Client: The target is an SRPBCC family protein, and the binder is a helical minibinder.
Target sequence: MTYDLIDEAVVDAPPAEVWDALLAEFRGGARWWVPANTFATTSGAPDQVGGRVAVTVHTKGADKGGLKLRFTARTTAVDPGRRLDIEYVDGVFRGPSSFVLDPVDGGRRTRIGMHFQGRPHGWLKVLAKVADIGGEHSRATSAAFTALGGVLAGERA
Starting binder sequence: MVELLRRLRRNPRFRRIYRRYIRRLRRVARRLRRRGASDEEIVRALTIVLVEMFNEKDEIAPMEEFEEFFEGDEPIDLEELLEYLESQ
No assay stands behind any of this: the structures and every effect on binding are a model's predictions. Is the mutant a worse binder than the starting design after Arg44 to Phe and Glu59 to Tyr, both on the binder's helix 3?

Consultant: Yes, it is predicted to bind far worse, so the starting design remains the current lead. There, Arg44's side chain hydrogen-bonds to the backbone of the target's Val130 and also packs against that residue, while Glu59 forms a salt bridge with the target's Arg70. Phe44 keeps only the packing, and Tyr59 has no lasting contact. Hydrogen bonds from the binder's Asp58 and Glu67 disappear too, although Gly72 gains a backbone one to Lys129. The likely reason is lost polar and charged pairing, which neither aromatic ring replaces.

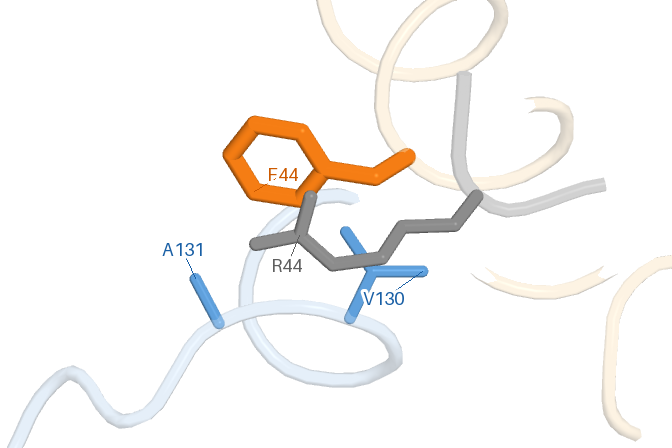
Close-up of Arg44 to Phe beside the target's Val130 and Ala131, with the old side chain in gray, the new one in orange and the target's residues in blue. The close-ups each come from a single predicted structure, whose polar contacts are dashed; only those that persist from model to model count as bonds in the text.

Client: Would you be able to tell me whether Asn55 to Trp with Asp58 to Ile, also on helix 3, damages the interface?

Consultant: Yes, binding likely suffers badly, and the lead is unchanged. In it, Asn55 packs among the target's Leu67, Lys68 and Trp123 and hydrogen-bonds to the backbone of Lys68, while Asp58 hydrogen-bonds to Trp123. The model can't place the mutant reliably, so its new contacts are unknown. Plausibly, two greasy side chains can't make up for the polar contacts they replace.

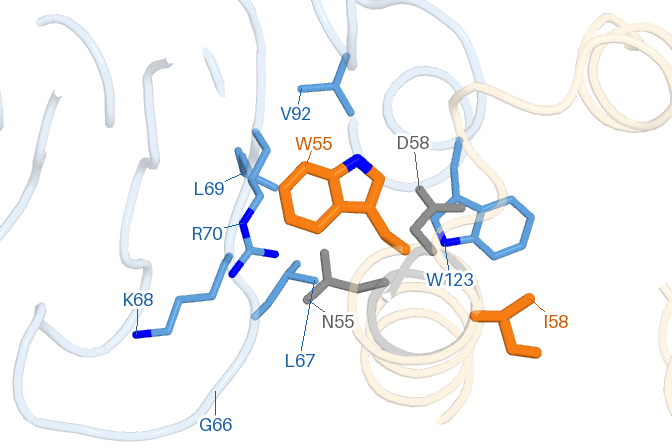
Close-up of Asn55 to Trp and Asp58 to Ile, with the target's Leu67, Lys68 and Trp123 among the residues drawn.

Client: What do Phe54 to Ala on helix 3 and Phe70 to Tyr on helix 4 do to the strength of the complex?

Consultant: They weaken it greatly, by prediction, and neither is kept. Phe54 packs on the target's Trp123, and Phe70 lies against Gly122, Trp123 and Val126. Ala54 still touches Trp123, but Tyr70 now meets Lys125 instead, the binder shifts, and Glu59 loses its salt bridge with Arg70. Less aromatic surface at position 54 may contribute, though the pair can't be separated.

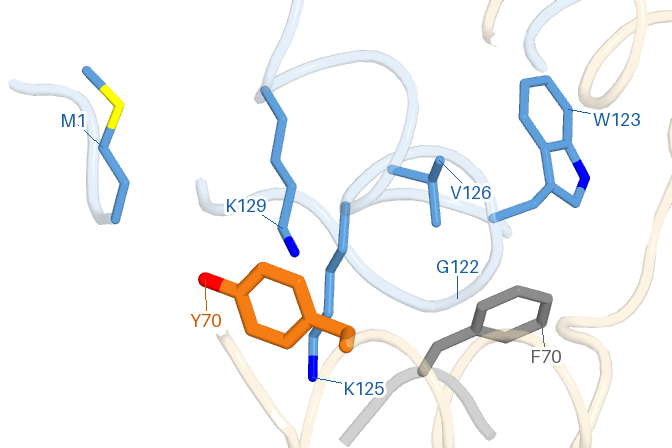
Close-up of Phe70 to Tyr, with the target's Gly122, Trp123, Lys125 and Val126 among the residues drawn.

Client: Is the mutant a worse binder than the current lead after Phe54 to Gln and Glu71 to Arg, the second of these on helix 4?

Consultant: Yes, much worse, according to the model, and the lead stands. Phe54 gives Trp123 an aromatic partner, whereas Glu71 only grazes the target's Lys125. The mutant's pose is too uncertain to read contacts from. Gln is polar where Phe was greasy, and Arg brings positive charge towards a lysine; either could hurt.

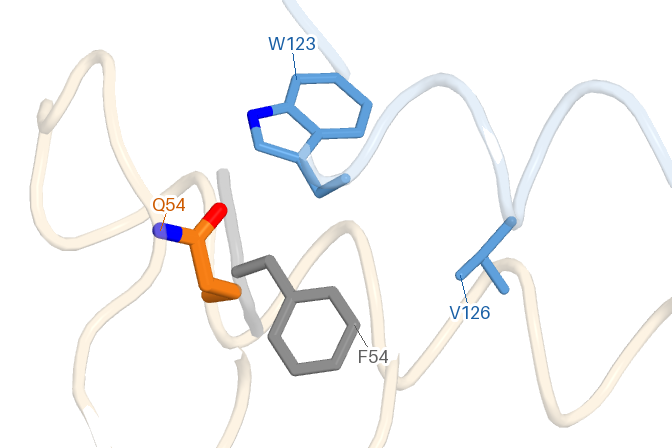
Close-up of Phe54 to Gln, with the target's Trp123 and Val126.

Client: Would Ile48 to Phe and Asp58 to Glu, both on helix 3, damage the interface?

Consultant: No, they likely benefit binding, and the predicted gain is clear. Both are carried forward, so the current lead now has Phe48 and Glu58. Ile48 had no steady contact with the target; Phe48 packs on its Leu127. Glu58 keeps Asp58's hydrogen bond to Trp123 and also packs against that residue. The larger side chains probably bury more surface, but the share owed to each replacement is unknown.

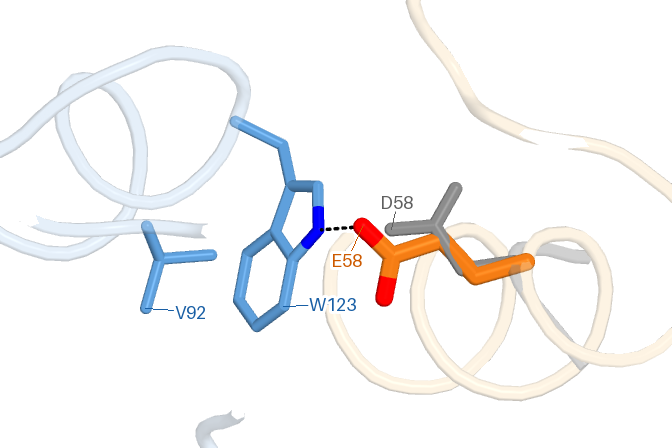
Close-up of Asp58 to Glu, with the target's Val92 and Trp123.

Client: On this new lead, what do Arg44 to Val and Asp73 to Val, the latter in the loop after helix 4, do to the strength of the complex?

Consultant: They are expected to weaken it greatly, so Arg44 and Asp73 stay. Val44 still packs on the target's Val130 but can't make Arg44's hydrogen bond to that residue's backbone. Residue 73 makes only marginal contact with Lys129 either way. Nearby, Glu74 loses its backbone hydrogen bond to Lys129, while Met63 gains packing on Gly91, Val92 and Gly122. The lost hydrogen bonds may outweigh that added packing.

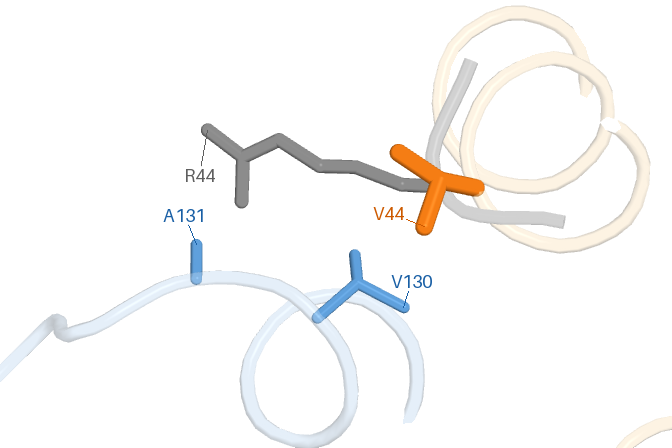
Close-up of Arg44 to Val, with the target's Val130 and Ala131.

Client: Is the mutant a worse binder than the current lead after Arg44 to Leu and Met63 to Val, position 63 being in the loop between helices 3 and 4?

Consultant: Yes, far worse in the model's ranking, and the lead holds its place. Arg44 offers both packing and a hydrogen bond at Val130, and Met63 packs on Trp123. No trustworthy pose emerges for the mutant. Leu can't hydrogen-bond through its side chain, and Val is shorter than Met, so both contacts are probably diminished.

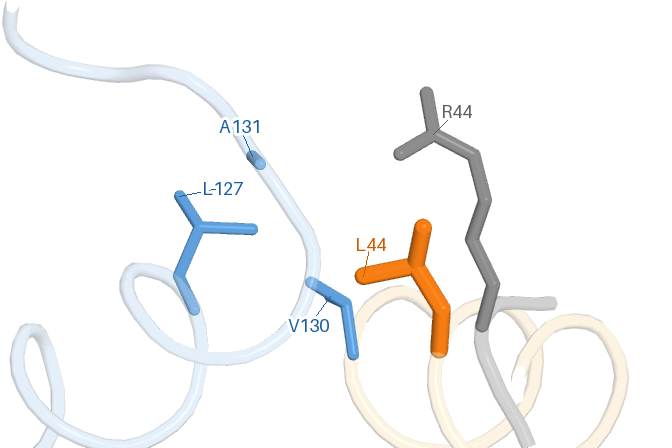
Arg44 to Leu laid onto the earlier design's pose, with the target's Leu127, Val130 and Ala131.

Client: Would you be able to tell me whether Thr47 to Phe on helix 3 and Phe70 to Ser on helix 4 damage the interface?

Consultant: Yes, binding likely suffers severely, and neither is adopted. Thr47 is a small residue packed on the target's Val126 and Val130, and Phe70 covers Gly122, Trp123 and Val126. With both changed, the predicted pose is unreliable. Ser70 is small and polar, so it probably gives up much of the greasy contact; Phe47 may also be too bulky.

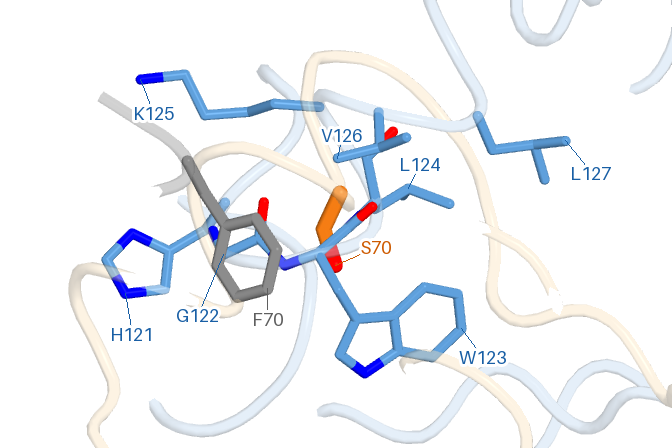
Phe70 to Ser laid onto the earlier design's pose, with the target's Gly122, Trp123 and Val126 among the residues drawn.

Client: What do Asn55 to Lys and Glu67 to Leu, on helices 3 and 4, do to the strength of the complex?

Consultant: They are predicted to weaken it greatly, leaving the lead as it was. Asn55 hydrogen-bonds to the backbone of the target's Lys68 and packs around it, and Glu67 hydrogen-bonds to His121. The mutant's contacts can't be modelled with confidence. Lys55 would bring positive charge towards Lys68, and Leu67 has no polar group for His121, so both changes look unfavorable.

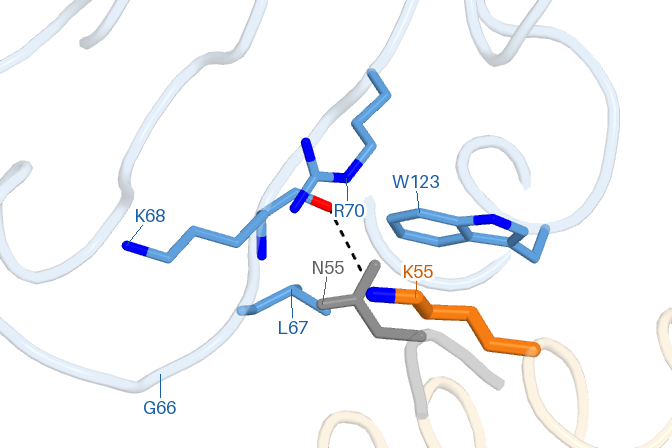
Close-up of Asn55 to Lys, with the target's Leu67, Lys68 and Trp123 among the residues drawn.

Client: Is the mutant a worse binder than the current lead after Glu52 to Val on helix 3 and Phe70 to Tyr on helix 4?

Consultant: Yes, it is computed to bind far worse, so both original residues remain. Glu52 makes only slight contact with the target's Leu67, while Phe70 packs on Gly122, Trp123 and Val126. The model gives no dependable placement for the new side chains. Tyrosine's added hydroxyl may be unwelcome in a greasy contact, but the effect of Val52 can't be ruled out.

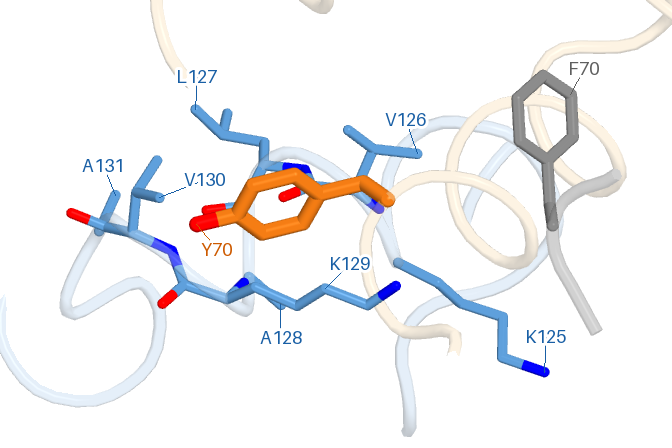
Phe70 to Tyr laid onto the earlier design's pose, with the target's Lys125, Val126 and Lys129 among the residues drawn.

Client: Would Asn55 to Met on helix 3 and Asp73 to Glu in the loop damage the interface?

Consultant: Yes, a large loss is likely, and the lead is untouched. Met55 packs on the target's Leu69 and Trp123 but loses Asn55's hydrogen bond to the backbone of Lys68. Glu73 gives up even Asp73's faint contact with Lys129. Phe48 gains packing on Leu67, yet Glu58 and Met63 both lose Trp123. Missing polar contact at position 55 is a reasonable suspect.

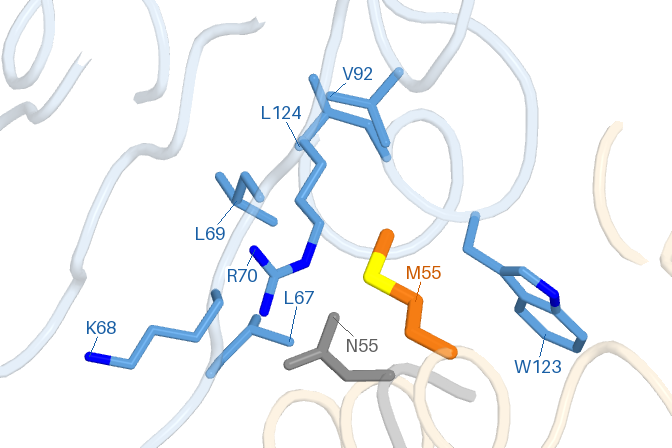
Close-up of Asn55 to Met, with the target's Lys68, Leu69 and Trp123 among the residues drawn.

Client: What do Phe48 to Trp on helix 3 and Glu71 to Lys on helix 4 do to the strength of the complex?

Consultant: They weaken it greatly in the prediction, so Phe48 and Glu71 are retained. Trp48 actually packs on more of the target, touching Leu67 as well as Leu127. Lys71 forms a backbone hydrogen bond to Lys125, but its side chain sets like charge near that lysine. Met63 also loses Trp123. The charge clash may matter, though these contacts don't fully explain so large a drop.

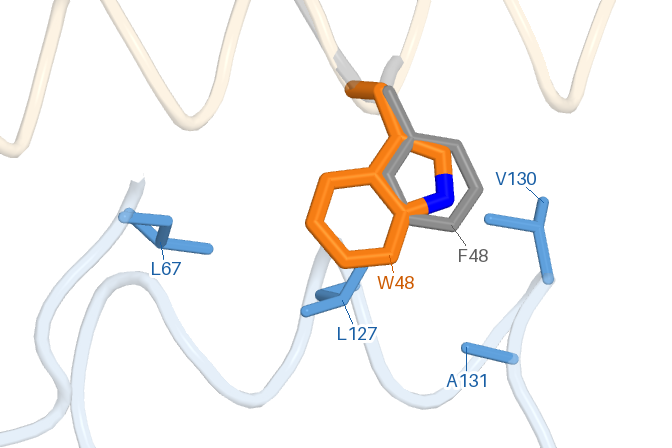
Close-up of Phe48 to Trp, with the target's Leu67, Leu127, Val130 and Ala131.

Client: Is the mutant a worse binder than the current lead after Glu52 to Asp and Glu58 to Arg, both on helix 3?

Consultant: Yes, far worse by prediction, and the lead keeps both glutamates. Glu52 has little contact with the target's Leu67, whereas Glu58 hydrogen-bonds to Trp123 and packs on it. The mutant's pose is not dependable. Replacing Glu58 swaps negative charge for positive on a side of the target that includes Arg70, which may cause repulsion.

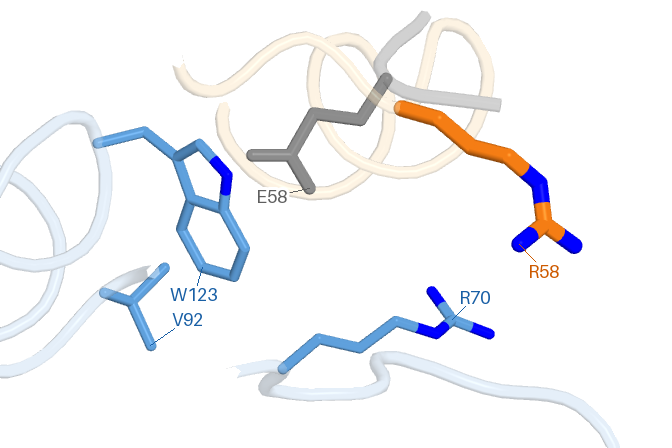
Close-up of Glu58 to Arg, with the target's Arg70, Val92 and Trp123.

Client: Would you be able to tell me whether Arg44 to Met and Thr47 to Trp, again on helix 3, damage the interface?

Consultant: Yes, binding likely suffers heavily, and neither replacement is kept. Arg44 hydrogen-bonds to the backbone of the target's Val130 and packs there; Thr47 packs on Val126 and Val130. The model can't settle the mutant's contacts. Met44 can't supply the same hydrogen bond, and Trp47 may be too large for a place that Thr fills.

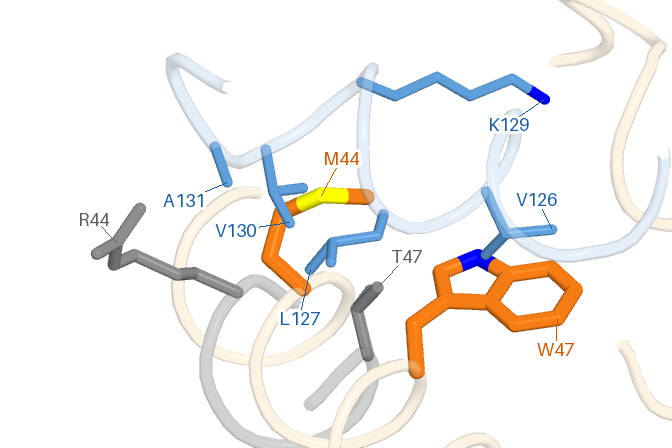
Arg44 to Met and Thr47 to Trp laid onto the earlier design's pose, with the target's Val126 and Val130 among the residues drawn.

Client: What do Phe70 to Tyr and Glu71 to Asp, neighbors on helix 4, do to the strength of the complex?

Consultant: They weaken it, by a clear but less drastic predicted margin, and the lead remains. Tyr70 still packs on the target's Gly122 and Trp123 but loses Val126. Asp71 forms a salt bridge with Lys125, where Glu71 made only slight contact, and Asn55 no longer packs on Lys68. The new salt bridge apparently doesn't offset the reduced packing.

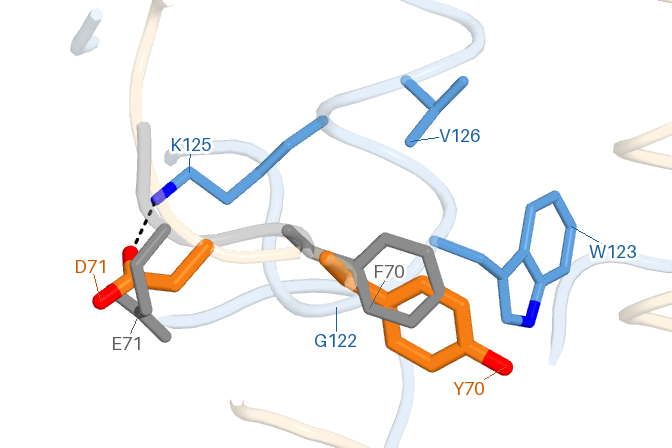
Close-up of Phe70 to Tyr and Glu71 to Asp, with the target's Gly122, Trp123, Lys125 and Val126.

Client: Is the mutant a worse binder than the current lead after Lys57 to Met on helix 3 and Glu67 to Asp on helix 4?

Consultant: No, it is predicted to bind better, by a clear margin, and both replacements join the lead. Residue 57 has no steady contact with the target before or after. Asp67 keeps Glu67's hydrogen bond to His121. Meanwhile Arg44 loses its packing on Val130, though not its hydrogen bond, and Met63 loses Trp123. The contacts don't explain the gain.

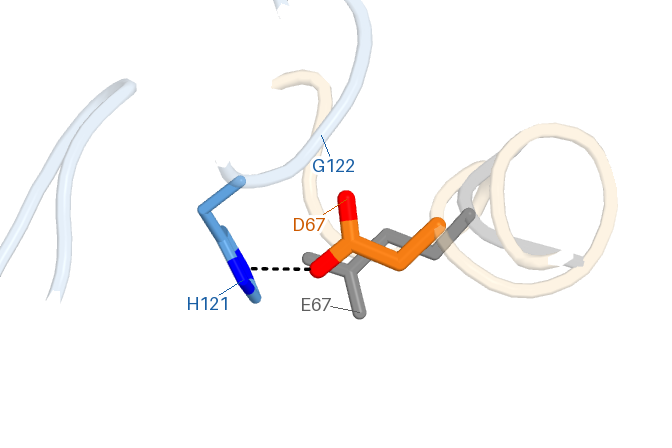
Close-up of Glu67 to Asp, with the target's His121 and Gly122.

Client: Which design is the overall best, and what does this target want from a binder?

Consultant: The last mutant is the overall best, predicted to bind far better than the start. It carries Phe48, Met57, Glu58 and Asp67.
Final binder sequence: MVELLRRLRRNPRFRRIYRRYIRRLRRVARRLRRRGASDEEIVRALTFVLVEMFNEMEEIAPMEEFDEFFEGDEPIDLEELLEYLESQ

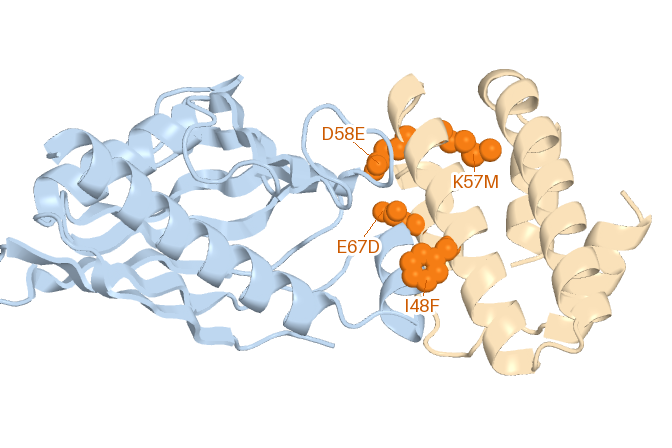
The whole final complex, with the target in pale blue, the binder in pale orange and the side chains that differ from the start as orange spheres.

Consultant: The predictions favor a greasy core with polar contacts around it. At the core, Phe54 and Phe70 cover the target's Trp123, with Phe70 reaching Gly122 and Val126; no replacement tried at either position helps. Phe48 adds packing on Leu127, and Thr47 suits Val126 and Val130, where larger aromatics appear only in losing pairs.

Around that core, keep Arg44 for the backbone of Val130 and Asn55 for the backbone of Lys68; greasy replacements fail at both, as does Lys at 55. Keep acids at 58 for Trp123, at 59 for Arg70 and at 67 for His121. An acid also looks sensible at 71, near Lys125, where Arg and Lys both sit in losing pairs. Avoid trading these polar contacts for grease, or adding positive charge beside the target's lysines and arginine. Because every mutant carries two replacements, the blame at any single position remains tentative.